Designing a nanobody against the protease Prp

The target is the ribosomal processing cysteine protease Prp from a Clostridiaceae bacterium. The site is largely helical, with neighbouring strands and loops.

Target sequence: MIELIIAQDREGGRHGFVAKGHANYACREEDDIICAAVTALAAQAIGAVQDLTDVAMTYWTEPGDIGLRLTERKTESAAELEKVDLLLAALEIGCRQIELSYNTDAAKYVEVRVEESAT

Starting nanobody sequence: EVQLVESGGGTVQPGGSLRLSCEVSGTNVISMLTGWDRQAPGKQRELVATISLLGKTNYADSVKGRFAISRDKDKNTVYLEMNNLKPEDTAVYYCDVAYIRAGGLSLGTSWGQGTQVTVSS

The predicted pose of the binder on its target:
Amino acid sequence: MIELIIAQDREGGRHGFVAKGHANYACREEDDIICAAVTALAAQAIGAVQDLTDVAMTYWTEPGDIGLRLTERKTESAAELEKVDLLLAALEIGCRQIELSYNTDAAKYVEVRVEESAT
Amino acid sequence: EVQLVESGGGTVQPGGSLRLSCEVSGTNVISMLTGWDRQAPGKQRELVATISLLGKTNYADSVKGRFAISRDKDKNTVYLEMNNLKPEDTAVYYCDVAYIRAGGLSLGTSWGQGTQVTVSS
Repeated sequence: MIELIIAQDREGGRHGFVAKGHANYACREEDDIICAAVTALAAQAIGAVQDLTDVAMTYWTEPGDIGLRLTERKTESAAELEKVDLLLAALEIGCRQIELSYNTDAAKYVEVRVEESAT
Repeated sequence: EVQLVESGGGTVQPGGSLRLSCEVSGTNVISMLTGWDRQAPGKQRELVATISLLGKTNYADSVKGRFAISRDKDKNTVYLEMNNLKPEDTAVYYCDVAYIRAGGLSLGTSWGQGTQVTVSS
């Protein structure tokens, strides 16, 4: 199962994410269409923050562990942080669409969670 | 396999110019993020310049206005044009690329062996 965790502040502003685990939809990882779909959405979120915002960020890319966090969040403008919130909301929407489309009572492939984090 | 080969380093006098090249194979130079880092003796590795998929550039404050990152998709090559070089620019320069790996929940980052830049009178 993949866990997608969105980091959110108390006011609902999204400021990071982590995607952990494996969907186990197929026996071979290269055939796992759910892993491929989540990877594409995660890569898009990282790339969109890089290209569409001026917000300082870091990301990591390990097998079964992809994430993004903001590094200078307290000094960023509200306008730029709103862009990040919007881009991470789009990531959440895409991953919830996969969750709703593929998860069954018998098999859970993706789980989306939102966690409150100050940092 | 993704491979990066840096070249164009050398020794120059203060105020001089160099153009670094990084030839990329095994992935597209237009990927998630392509960039240059450097490491001076006794210092931590620091980011110098980046260019994103849609061409947004970013620079360390110490090099803004003096360095320019660019890429040539036909040659699958990224460049760093360094002007008005200073002794504090002396370092080994590394290029890097981030890309999507086939299979699993995975992105990758690869970097080259580095090229030496020395700024001395």

Numbering runs sequentially along each chain, not by an antibody scheme. The target site combines a hydrophobic patch (Ala43, Ile46, Tyr59, Ile66) with acidic stretches at Glu29 to Asp32 and around Asp51 and Asp54. All structures and effects on binding described here are computed, not measured. Each step starts from the best design so far and is compared with it.

1. Q: What do L33V, K56S and T109S do together? A: They are predicted to diminish binding and are dropped. Binder Leu33 in CDR1 rests against target Gln50 and Tyr59, while Lys56 in CDR2 forms a salt bridge with target Asp54. Shorter side chains may fall short of these partners, though the variant cannot be placed reliably.

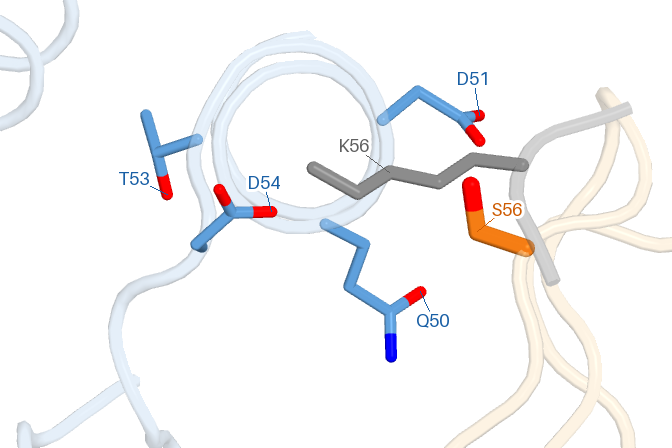
K56S, with the old side chain gray, the new one orange, and target Gln50, Asp51, Thr53 and Asp54 blue. Here and below, any dashes link polar atoms that lie close in one sampled model; the text follows the consensus of the predictions, so the two can differ.

2. Q: How do L33A, G104T and L105P fare? A: The set is predicted to be harmful and is discarded. In CDR3, Leu105 nestles against target Thr39 and Ile66 and shares a backbone hydrogen bond with target Gly64. Proline lacks an amide hydrogen and could disturb this arrangement, but the new pose is uncertain.

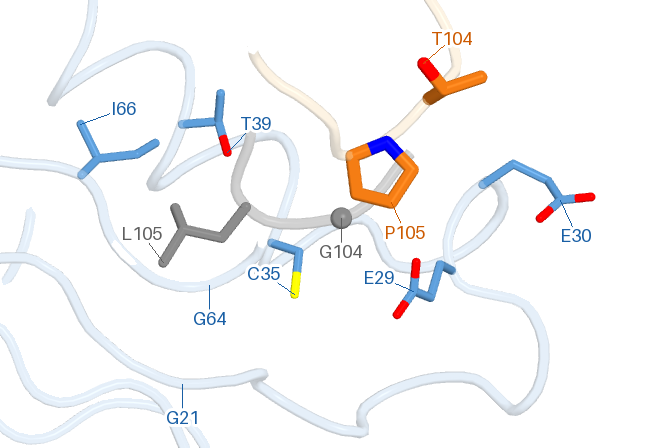
L105P and G104T, laid onto the earlier pose, with target Thr39, Gly64 and Ile66.

3. Q: What follows from M32F, N58K and S106G? A: They are predicted to boost binding and are kept. In CDR1, Phe32 lies against target Ile46 and Gly47, where methionine meets Ala43, Ile46 and Tyr59. In CDR2, Lys58 replaces an asparagine with no steady partner and hydrogen bonds to target Gln50 and the backbone of Thr53 and Val55. In CDR3, Gly106 adds a backbone hydrogen bond to target Thr39. Any of the three could contribute.

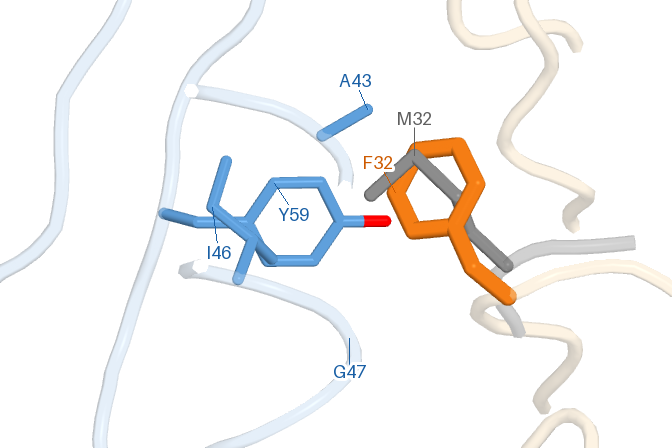
M32F with target Ala43, Ile46, Gly47 and Tyr59.

4. Q: What about F32T, L53N and K56N? A: These are predicted to be damaging and are not adopted. No dependable pose emerges. Losing binder Phe32's ring against target Ile46, or binder Lys56's charge beside target Asp54, is a plausible cause.

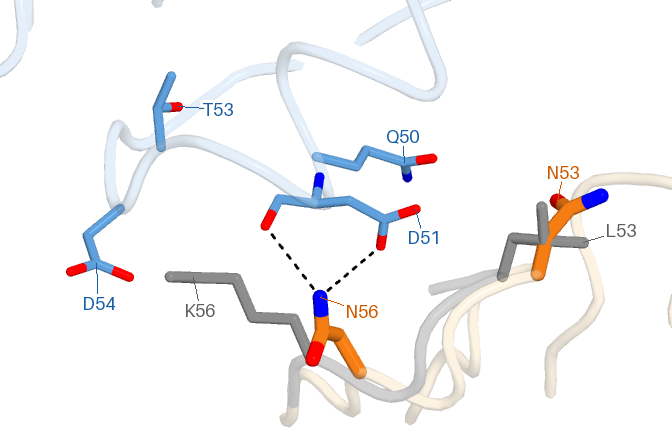
K56N and L53N near target Asp51 and Asp54.

5. Q: What does L105H do in CDR3? A: It is predicted to be helpful and is carried forward. The leucine by now leans on target Glu29 and Glu30, whereas histidine only grazes that stretch. Binder Gly103 gains a backbone hydrogen bond with target Asp32, although some contacts elsewhere are lost. A more polar residue may let the loop settle better in these acidic surroundings.

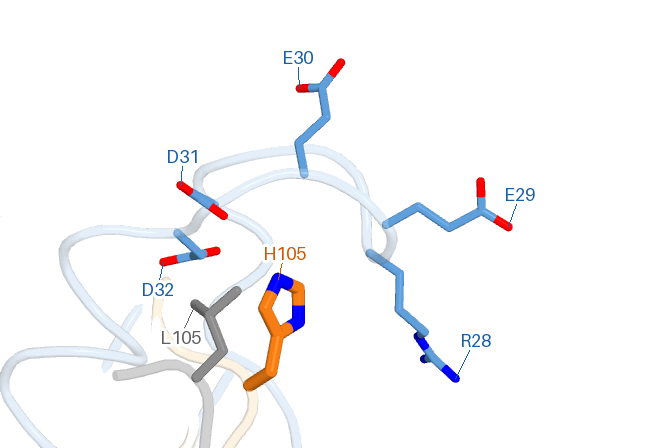
L105H beside target Arg28 through Asp32.

6. Q: And G108Q, further along CDR3? A: It is predicted to be harmful, so glycine stays. Both residues merely brush target Thr61, but binder Gly103 loses its bond with target Asp32, suggesting an indirect effect on loop shape.

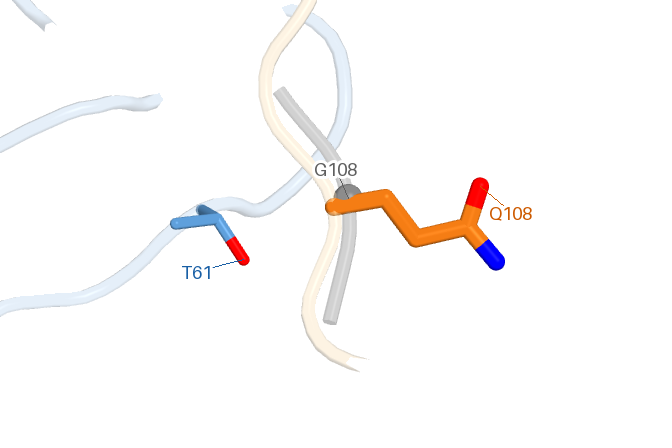
G108Q beside target Thr61.

7. Q: What happens with L53N, L54F and G104I? A: They are predicted to diminish binding sharply and are rejected. In CDR2, Leu53 and Leu54 hold target Asp51 through their backbones, while CDR3's Gly104 skims target Cys35 and Ala36. The substitutions may distort either loop, but there is no trustworthy pose to show how.

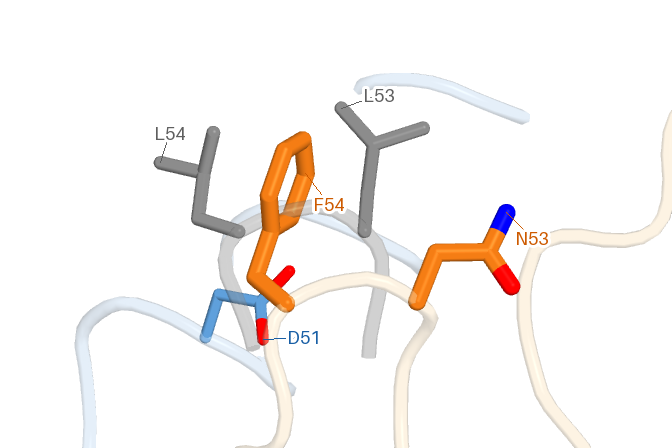
L54F and L53N with target Asp51.

8. Q: How do F32D, S52E and G106D compare? A: They are predicted to be highly damaging and are dropped. Binder Phe32 covers target Ala43, Ile46 and Tyr59, and binder Ser52 hydrogen bonds to target Asp51. The variant's placement is unresolved, but burying one carboxylate and putting another beside an aspartate would probably be costly.

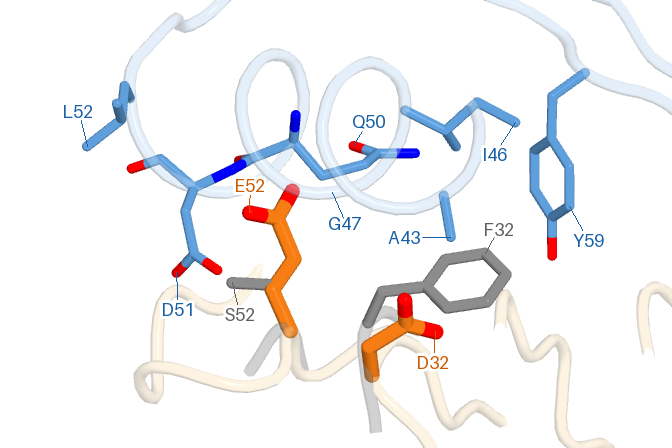
F32D and S52E, laid onto the earlier pose, with target Ala43, Ile46, Asp51 and Tyr59.

9. Q: What comes of S52G, G108V and T109R? A: The trio is predicted to be advantageous and becomes the best design so far. In CDR3, Thr109 offers a hydrogen bond to target Thr61, whereas the longer arginine lies against and hydrogen bonds with both target Tyr59 and Thr61. Binder Val108 stays peripheral. In CDR2, Gly52 gives up serine's bond to target Asp51, but binder Gly55 gains one through its backbone and binder Thr50 bonds to target Gln50. Either loop could supply the benefit.

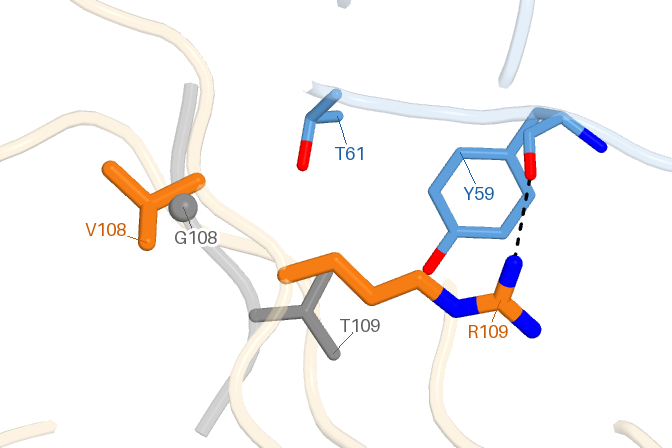
T109R and G108V with target Tyr59 and Thr61.

10. Q: What is the effect of L107Q in CDR3? A: It is predicted to diminish binding, and leucine remains. Leucine sits against target Ala43, Thr61 and Ile66. Glutamine trades target Ala43 for Thr39, and binder Ala98 loses touch with target Tyr59. A polar amide seems less suited to this largely hydrophobic patch.

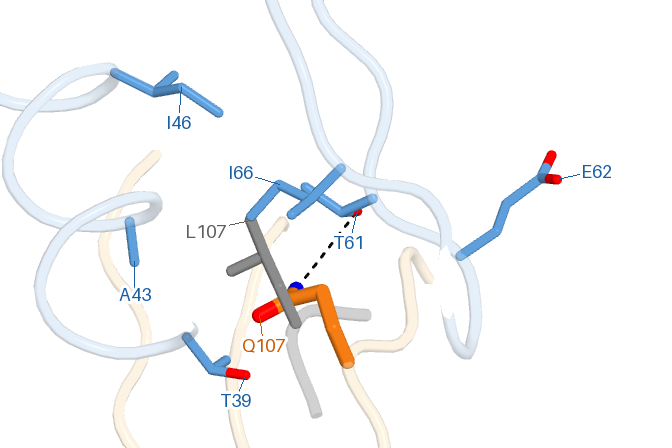
L107Q among target Thr39, Ala43, Thr61 and Ile66.

11. Q: Where do L33V, G52E and G55I lead? A: They are predicted to be very harmful and are set aside. With no reliable pose, the reasons are inferred: glutamate may repel target Asp51, isoleucine may strain the CDR2 backbone that bonds to it, and valine may lose leucine's reach to target Met57 and Tyr59.

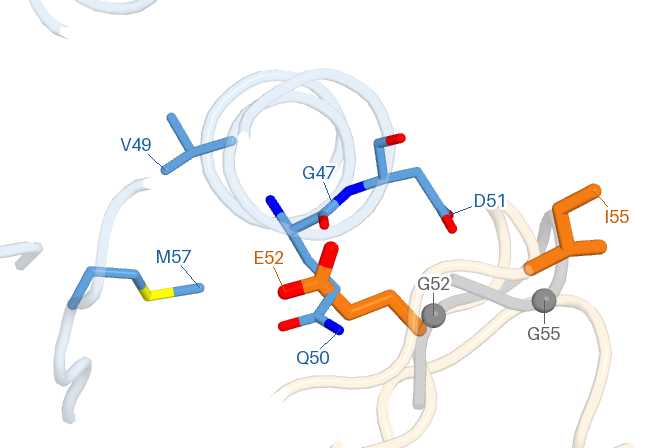
G55I and G52E, laid onto the earlier pose, with target Gln50, Asp51 and Met57.

12. Q: What about G52N, G103S and G106N? A: Binding is predicted to diminish greatly, so the glycines stay. They lightly touch target Gln50 and Asp51, Glu30, and Thr39, respectively. Such faint contacts explain little, and the variant has no clear pose. Tight space or backbone geometry may matter.

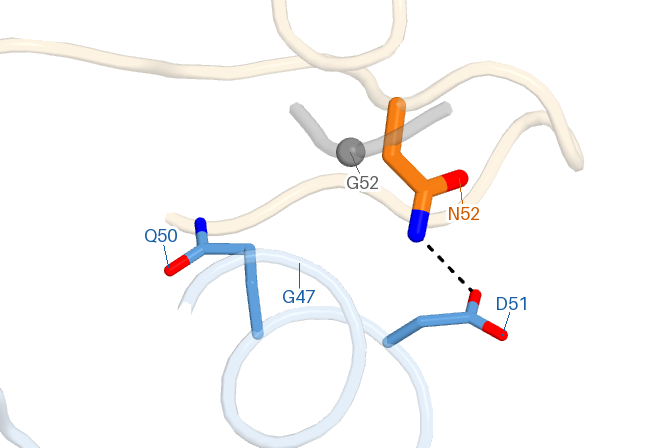
G52N near target Gly47, Gln50 and Asp51.

13. Q: How does the design respond to L33A, L54R and V108K? A: The combination is predicted to be damaging and is not kept. Binder Ala33 retains target Tyr59 but loses Gln50 and Met57. Binder Arg54 preserves leucine's contacts with target Asp51, though neighbouring Gly55 loses its bond there, and binder Lys108 hardly engages. Reduced packing at position 33 is one likely contributor.

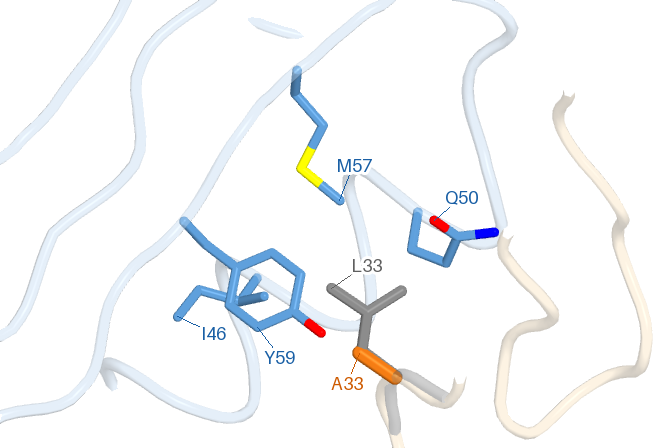
L33A with target Ile46, Gln50, Met57 and Tyr59.

14. Q: What does R101K do in CDR3? A: It is predicted to be harmless but brings no gain, so arginine stays. The salt bridge with target Glu29 fades to a glancing contact, suggesting that this pairing contributes little.

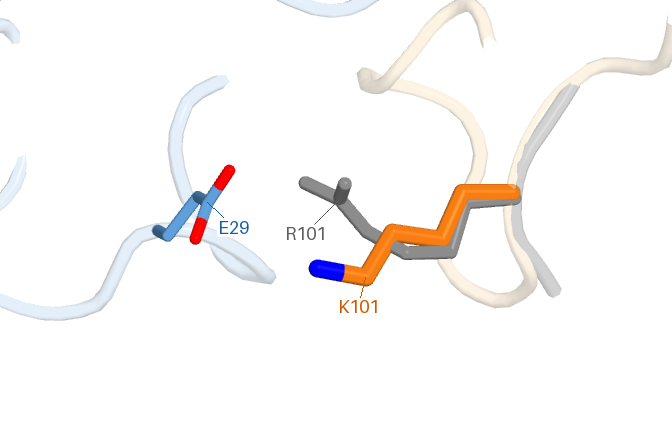
R101K beside target Glu29.

15. Q: And G106R in the same loop? A: It is predicted to be tolerated, with no real change, and is not retained. Glycine skims target Thr39, while arginine hydrogen bonds to target His22 and forms a salt bridge with Glu29. The cost of ordering and desolvating a long side chain may offset those bonds.

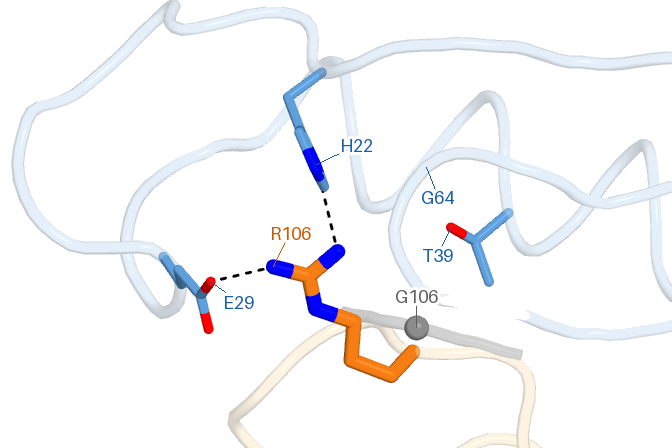
G106R with target His22, Glu29 and Thr39.

16. Q: What results from T50H, G52Q and G103H? A: They are predicted to be severely damaging and are discarded. Binder Thr50 hydrogen bonds to target Gln50, with binder Gly52 close by. Larger residues could crowd CDR2 against the helix, although the variant's position is uncertain.

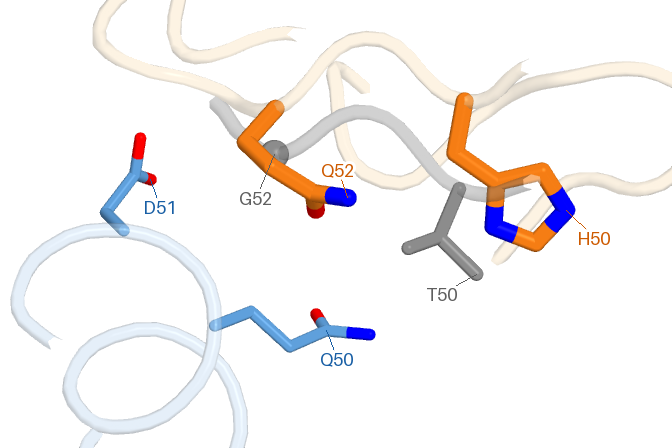
G52Q and T50H with target Gln50 and Asp51.

17. Q: How does H105F fare? A: It is predicted to leave binding about the same, and histidine stays. By now binder His105 bonds to the backbone of target Glu30 and rests against Glu30, Asp32, Cys35 and Ala36. Phenylalanine instead makes a backbone hydrogen bond to target Thr39, so CDR3 may have comparable alternative arrangements.

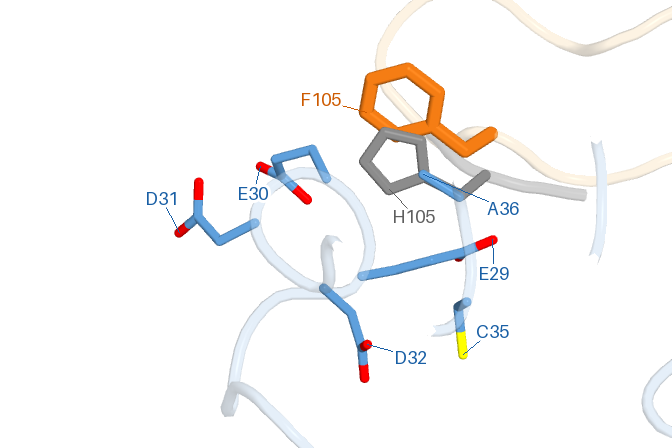
H105F near target Glu30, Asp32, Cys35 and Ala36.

18. Q: What do K56R, K58H and H105R do together? A: They are predicted to be tolerated, without advantage, and are not carried forward. Binder Arg56 keeps the salt bridge with target Asp54, and binder His58 keeps lysine's bonds to the backbone of target Gln50 and Thr53, though not Val49 or Val55. Binder Arg105 lies against target Glu29 and Glu30. Broadly preserved polar chemistry may explain the tie.

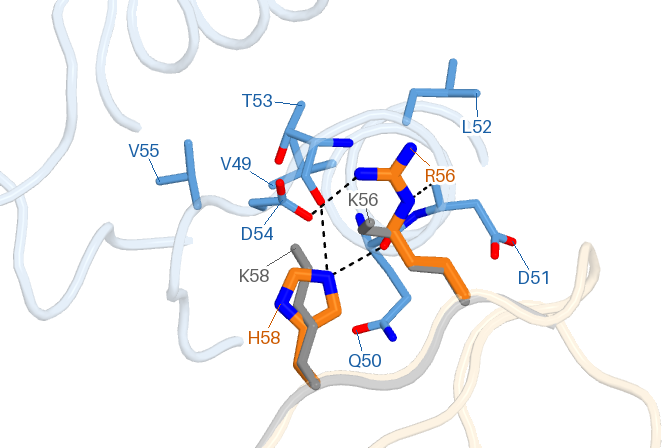
K56R and K58H along target Val49 through Val55.

The best design overall comes from step 9. It carries M32F, S52G, N58K, L105H, S106G, G108V and T109R, has a confidently modelled interface, and is predicted to bind far better than the starting nanobody.

Final sequence: EVQLVESGGGTVQPGGSLRLSCEVSGTNVISFLTGWDRQAPGKQRELVATIGLLGKTKYADSVKGRFAISRDKDKNTVYLEMNNLKPEDTAVYYCDVAYIRAGGHGLVRSWGQGTQVTVSS

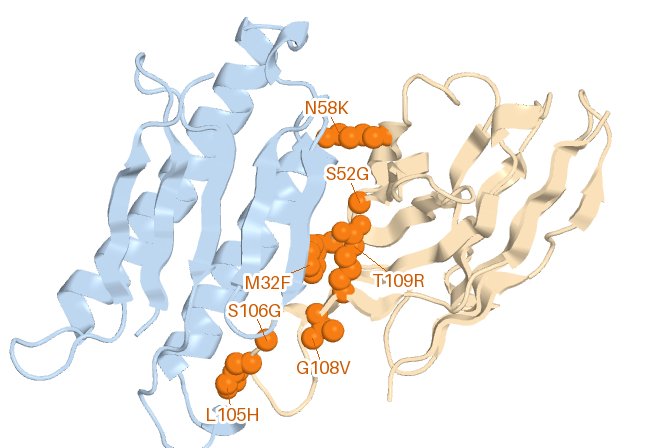
The final complex, with the target pale blue, the binder pale orange and side chains that differ from the start as orange spheres.

The predictions favor hydrophobic cover for the target's central patch: binder Phe32 on target Ala43, Ile46 and Gly47, binder Leu33 on target Met57 and Tyr59, and binder Leu107 on target Ala43 and Ile66. In CDR2 they favor a small residue at 52, a backbone able to bond to target Asp51, a positive side chain at 56 facing target Asp54, and a hydrogen bond donor at 58. In CDR3, Arg109 spans target Tyr59 and Thr61, and histidine is preferred to leucine at binder position 105, with phenylalanine doing about as well as histidine. Binder positions 101 and 106 allow some variation.

The predictions disfavor glutamine at binder position 107 or 108, each tested alone. Less certainly, because the substitutions come in groups, they argue against shortening binder Leu33, putting a small polar residue at 32, adding bulk at 50, 52 or 55, and bringing negative charge toward target Asp51.